User: How does this 89-residue minibinder sit on its target, the CRISPR-associated protein Cas2 from Pseudomonadota?

Target: MANYIVAYDLHTPGQDYKSLREAFEAYGYYYKPLRSTWLIKTTQSSEQIRNNLMRVLDSNDKLIVLKLSGEAAWTNGFDNDWLQGFLNSP

Starting design: GDEDEDDAGLSPAERKARRTMRRITRKLRRLKRDLLSGKKSAEEVDRELKRVIREQARLARKSRGDLSEKDIEEAQVAQTEVLNALDAQ

Folding the sequences together gives this model.
């Protein structure tokens, strides 16, 4: 598995974001650290993740998927134990 | 290994969550088989896949921390295989 950060910009007011939330949660290994950002661990490539999430996005929505190198830092307000476990696994 | 033996030492909540994830993986593997054999159309498989994705999300949300990484990985691989098979249609 590899670690990814996914960020998006959703422009359609009143859009049902439940399907997007469910699409992220279905990865099973996830954390939502910020309002428009998820961390996931998956065997999928960046292209596969993008294609999967596009199925529940509008044409006006923007999304980016980045594979993580493992180096990270964060301010207070996050789940430290979760983040350490996520970054320490292969 | 026997799946019941793999559950040794787990709490009841952990056992249930892991069995449910393994069932989801079996559903995904069946969807791939049914698509490739022609038993189900691409439309039907896509519809059923969306339902399974909702099941996966519900399980992950309700059972956070109770799932094994091995079972999560197997479900993700199975899901990817269904998506790849649908794209090849």

Advisor: Binder helix 2 lies along target E22, E25 and A26, with salt bridges from R61 to target E25 and from D46 to target R55. On helix 3, Q76 hydrogen-bonds to the target backbone at Y27, K41 and T43. Every structure, gain, loss and tie described here is a computational estimate, not a measurement. Residues are the binder's unless marked as the target's, and each round builds on the best design so far, the baseline.

User: Is the Q56→H/R61→S/L83→I variant going to bind the target worse?

Advisor: Yes, far worse by prediction, so the baseline stays. Q56 normally rests on target A26, and L83 on target N52 and R55. Serine cannot replace the R61 salt bridge, but without a reliable pose the cause is uncertain.

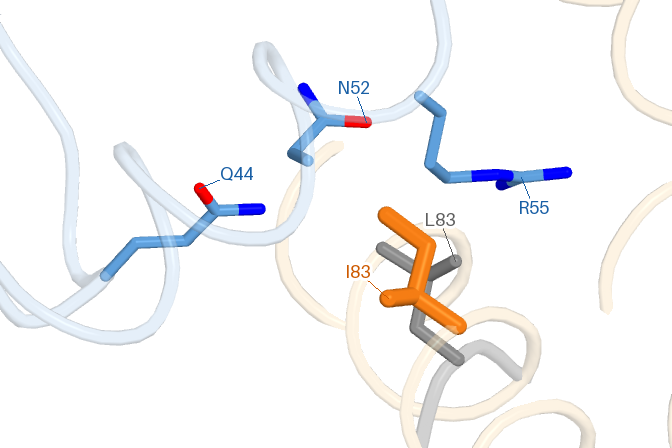
L83→I near target Q44, N52 and R55, with the old side chain gray, the new one orange and target residues blue. Dashes in these pictures mark polar contacts in a single prediction; a bond that most other predictions lack is treated as absent in the text.

User: What happens to affinity when T25→I/A60→N is introduced?

Advisor: Predicted affinity rises, and both substitutions carry forward. On helix 2, A60 only grazes the target, whereas N60 hydrogen-bonds to the backbone of target E25 and A26 and lies against G28. Position 25, on helix 1, makes no lasting contact, so the new amide is the likelier contributor.

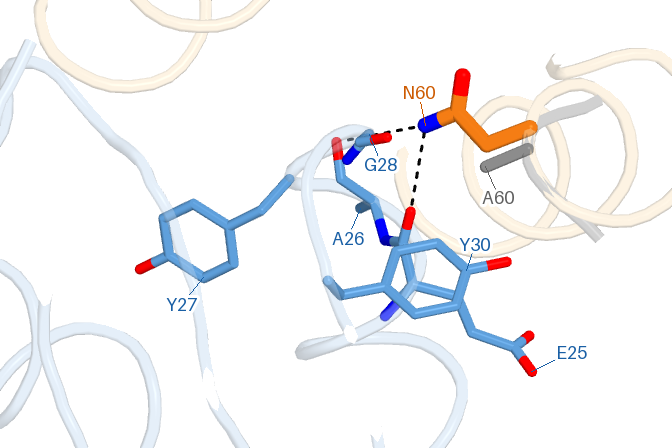
A60→N beside target E25, A26 and G28.

User: Rate D46→A/R64→K/L86→I as a modification.

Advisor: Neutral, most likely; the baseline stays. A46 gives up the salt bridge to target R55, and positions 64 and 86 lose faint contacts with target Y30 and R55. That bridge appears dispensable.

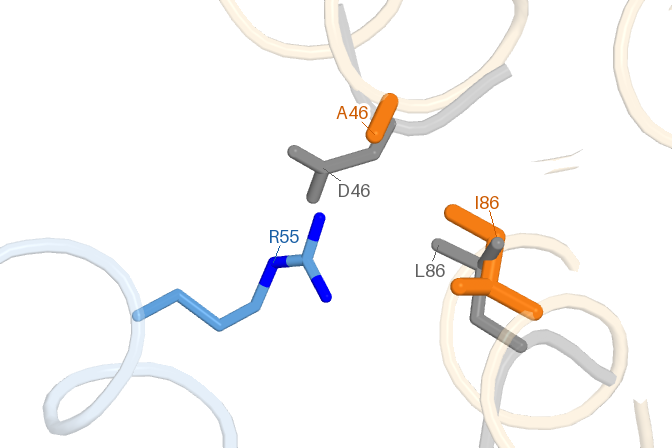
D46→A/L86→I around target R55.

User: Is binding diminished in the E69→M/I72→V variant?

Advisor: No, it is predicted to be undiminished, though neither substitution is kept. On helix 3, methionine leans on target Y29 as glutamate does. The shorter valine loses that ring but still reaches target G28.

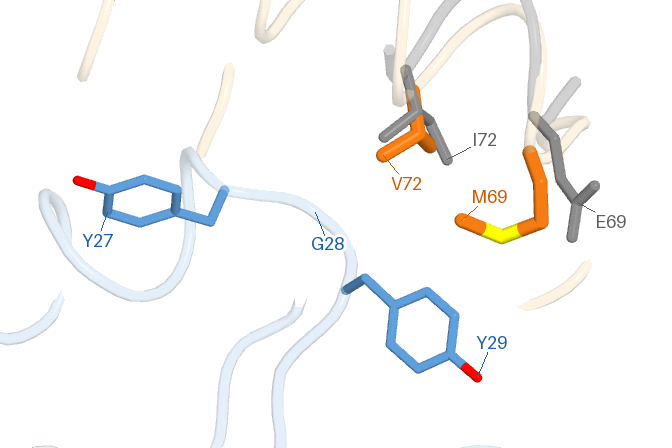
E69→M/I72→V beside target G28 and Y29.

User: Is S63→E better, worse or the same as the baseline?

Advisor: Better, as modelled, and it is kept. Neither serine nor glutamate at this helix 2 position steadily touches the target, and E73 and Q76 lose contacts with target T43. The contacts do not explain the gain.

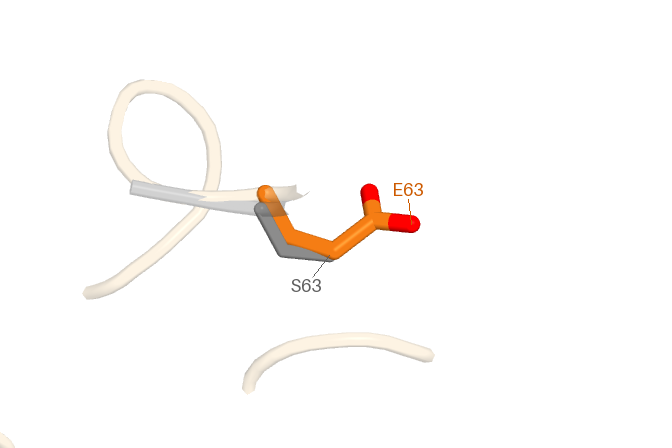
S63→E, with no target residue close enough to draw.

User: Will Q56→L/E73→K/Q79→M bind worse?

Advisor: No, it is expected to bind better, and becomes the baseline. L56 stays against target A26 but loses a backbone hydrogen bond. On helix 3, glancing contacts become firmer: K73 with target M1 and Y29, and M79 with target A26 and Y27. Covering this nonpolar patch plausibly helps, though no substitution earns sole credit.

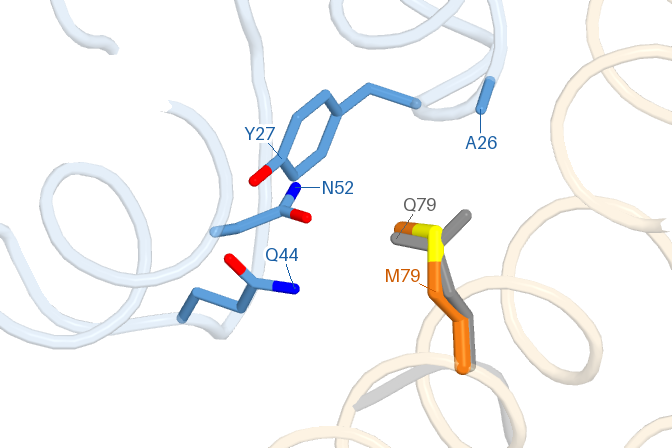
Q79→M near target A26 and Y27.

User: What happens to affinity with E3→D/N60→A/D87→N?

Advisor: Computed affinity falls sharply, so the baseline stands. Alanine cannot make N60's hydrogen bonds to the target backbone, and nearby contacts with target G28 and Y29 also go. Loop position 3 stays off the target and position 87 still skims target N51, which points toward N60→A.

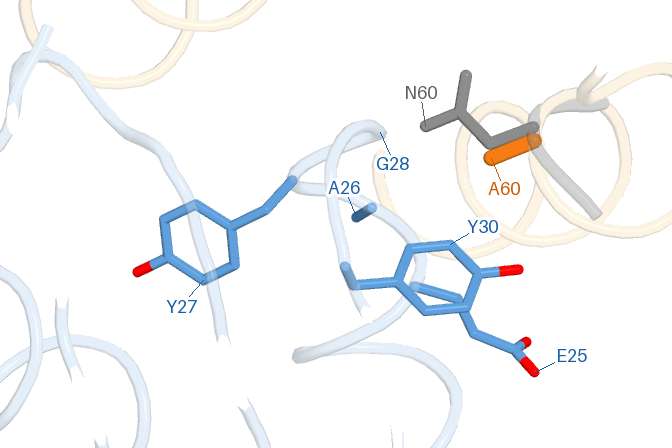
N60→A beside target E25, A26 and G28.

User: How would you rate L56→R/R61→H/T80→I?

Advisor: Very harmful, most likely, and it is dropped. In the baseline, L56 meets target A26, R61 meets target E25, and T80 hydrogen-bonds to target Q44. Charge at a nonpolar spot or the missing hydroxyl could hurt, but the variant cannot be placed with confidence.

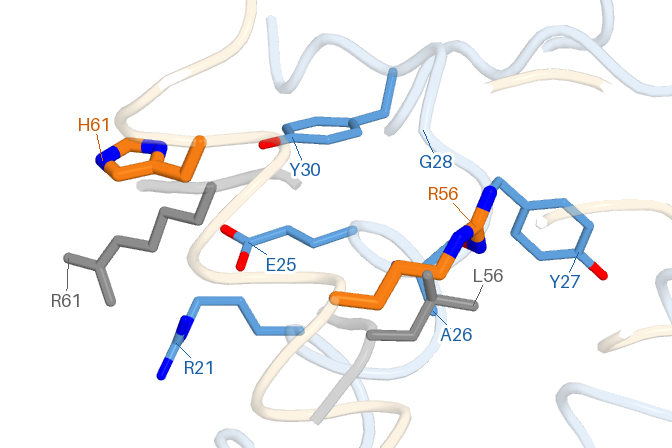
L56→R/R61→H near target R21, E25 and A26.

User: Does R54→K/E69→M/L83→Q diminish binding?

Advisor: No, predicted binding is about equal, and the baseline is unchanged. Q83 adds hydrogen bonds to target Q44 and N52. However, K54 largely loses arginine's contact with target E22, and M69 trades a hydrogen bond to target Y29 for contact with target M1. These effects may cancel.

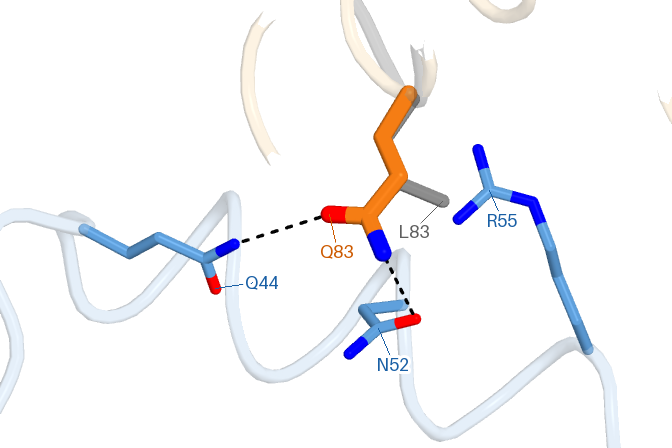
L83→Q among target Q44, N52 and R55.

User: Is L28→M/D46→W/G65→K better, worse or the same?

Advisor: Better, by prediction, and all three carry forward. W46 replaces the salt bridge with packing against target R55 and V56; a broad ring suits both arginine's flat end and valine. Target R55 also leaves L83, meets L86 and pairs with D87. Positions 28 and 65 have no stable target contact, so tryptophan is the probable, though unisolated, cause.

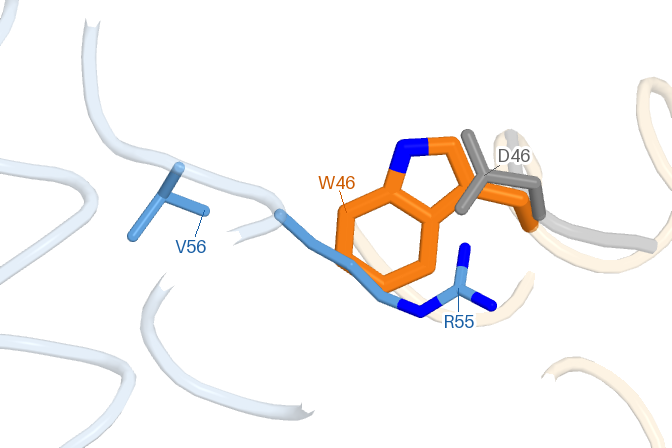
D46→W beside target R55 and V56.

User: Is W46→D/R58→E/N60→A going to bind worse?

Advisor: Yes, the prediction is much worse, and nothing is kept. D46 regains its salt bridge at the cost of the ring's packing, while A60 loses the hydrogen bond to target E25's backbone. Position 58 has no steady partner either way. Undoing two apparently useful substitutions could explain the drop.

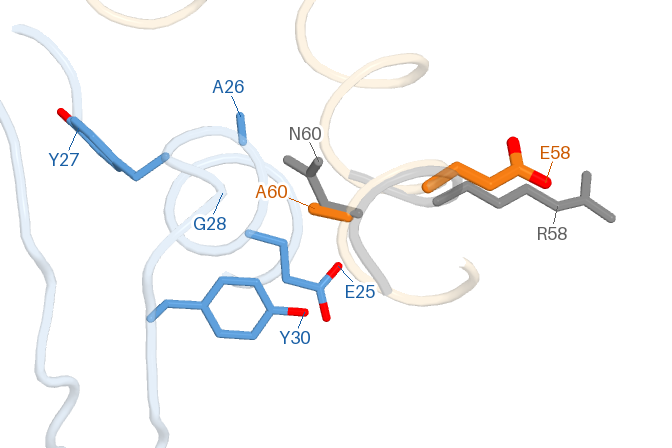
R58→E/N60→A, with target E25, A26 and G28.

User: What does R61→Y/D87→Y do to affinity?

Advisor: Modelled affinity falls steeply, so the baseline holds. The salt bridges from R61 to target E25 and from D87 to target R55 both vanish. Y61 merely brushes target E25 and Y30, and Y87 rests on target N51. Rings seem poor replacements for these charges.

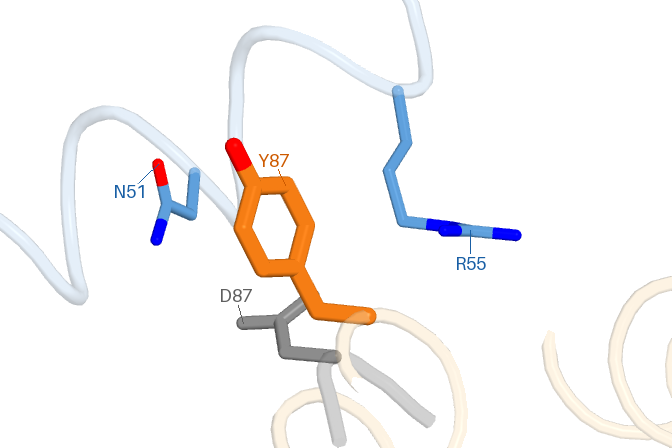
D87→Y near target N51 and R55.

User: Rate R61→H/E69→A/L86→M for binding.

Advisor: Strongly harmful, as predicted, and it is discarded. H61 touches target E25 without the salt bridge, A69 loses the hydrogen bond to target Y29, and M86 loosens from target R55. Position 69 tolerates methionine in other rounds, while every variant replacing R61 does badly, so suspicion falls on R61→H.

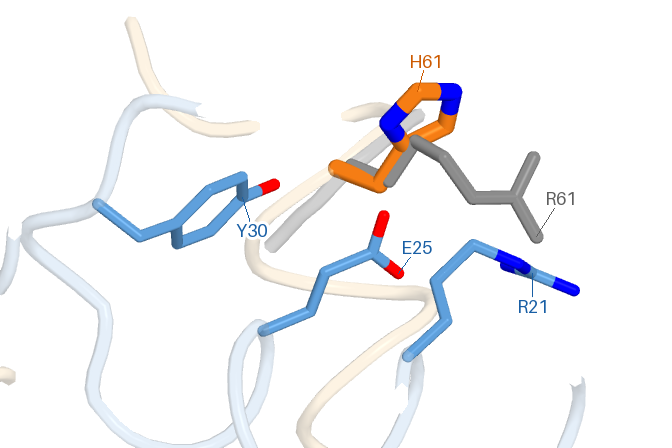
R61→H near target R21, E25 and Y30.

User: Is binding diminished with I72→M?

Advisor: No, computed binding holds about level, and I72 stays. Both side chains cover target G28 and Y29. Together with the valine variant, this suggests that several nonpolar shapes fit.

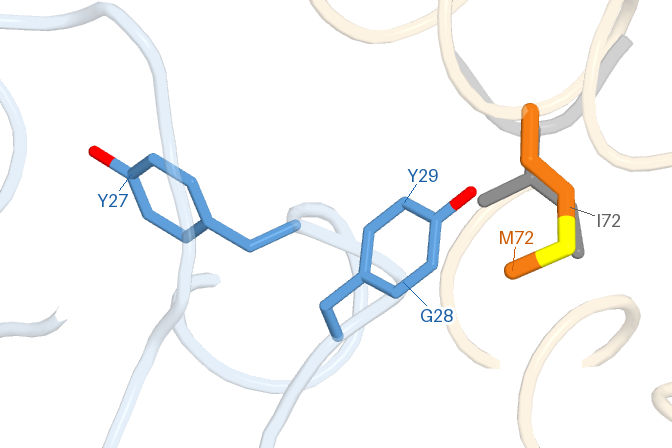
I72→M beside target G28 and Y29.

User: Is R54→L/L56→Q/D87→N better, worse or the same?

Advisor: Worse, in the prediction, so it is set aside. L54 still touches target E22 but cannot pair with its charge, and N87 reduces the salt bridge with target R55 to a hydrogen bond. Q56 recovers its bond to target A26's backbone, apparently without compensating.

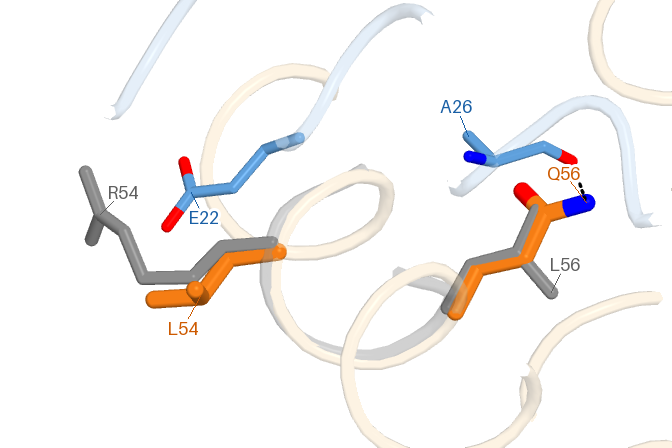
R54→L/L56→Q near target E22 and A26.

User: Will R54→I/A57→G bind worse?

Advisor: Yes, far worse as modelled; the baseline remains. R54 and A57 normally sit on the target helix around E22, but their replacements lie at a different site, I54 on target D81 and Q84, and G57 just reaching target G85. Losing a salt bridge and a snug, helix-favoring methyl group may unseat the binder.

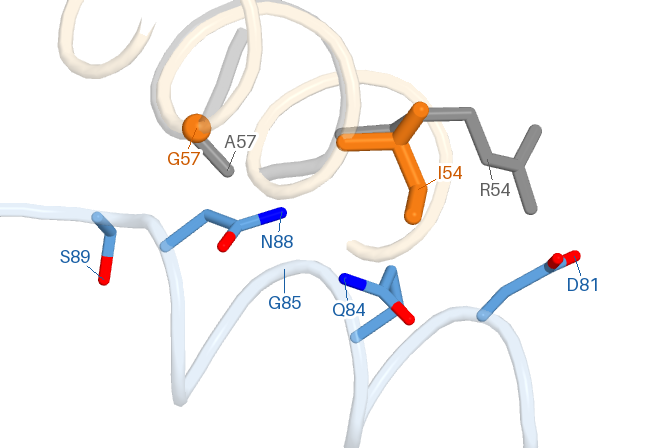
R54→I/A57→G, with the old binder laid onto the new pose, near target D81, Q84 and G85.

User: What happens to affinity with M79→E?

Advisor: Expected affinity plunges, and M79 stays. No dependable pose emerges. Methionine covers target A26 and Y27, where burying a carboxylate would probably be costly.

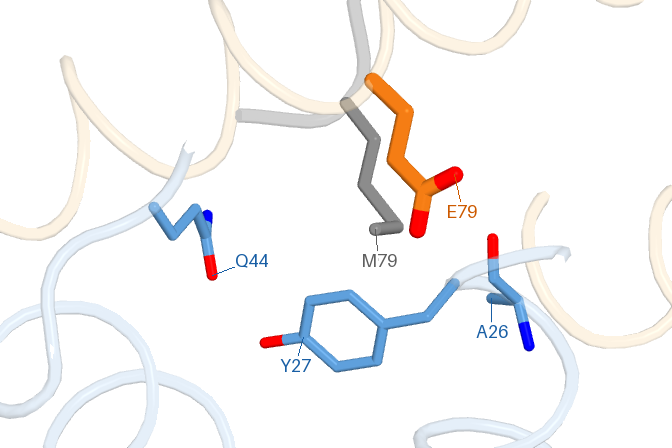
M79→E near target A26, Y27 and Q44.

User: How does R64→Y rate?

Advisor: Very harmful, most likely, so R64 stays. On helix 2, tyrosine presses against target G28 and Y29, which arginine only skims. Yet E69 and K73 lose target Y29, and W46 loses target V56. The ring may disturb its neighbors and shift the fit.

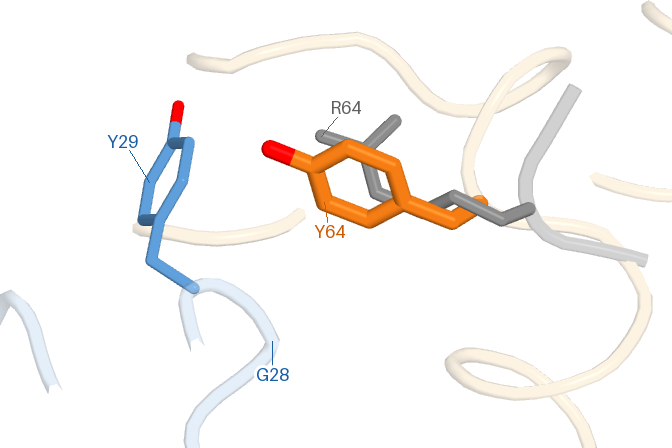
R64→Y beside target G28 and Y29.

User: Which design is best overall?

Advisor: The baseline carrying T25→I/L28→M/D46→W/Q56→L/A60→N/S63→E/G65→K/E73→K/Q79→M. It is predicted to bind far better than the start, with a confidently modelled interface.

Final design: GDEDEDDAGLSPAERKARRTMRRIIRKMRRLKRDLLSGKKSAEEVWRELKRVIRELARLNRKERKDLSEKDIKEAQVAMTEVLNALDAQ

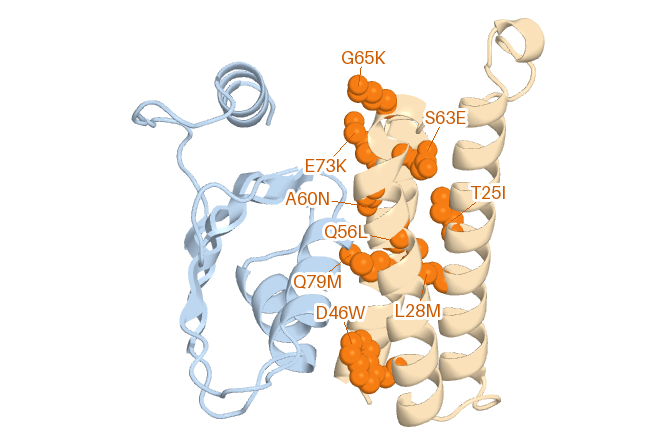
The final complex, with the target pale blue, the binder pale orange and substituted side chains as orange spheres.

User: What does this target want from a binder?

Advisor: The predictions favor two helices covering target E25 through Y29. Amides at binder positions 60 and 76 bond to the target backbone, although Q76 is never varied. Nonpolar L56 and M79 cover target A26, small A57 fits beside target E22, and aromatic W46 lies on target R55 and V56. Around them, R54, R61 and D87 complement the charges of target E22, E25 and R55. Positions 69 and 72 appear more forgiving, and E63 helps for unclear reasons.

The clearest things to avoid are glutamate at 79 and tyrosine at 64. The predictions also disfavor alanine at 60, replacing R61, and R54→I/A57→G, though that evidence comes from combined substitutions.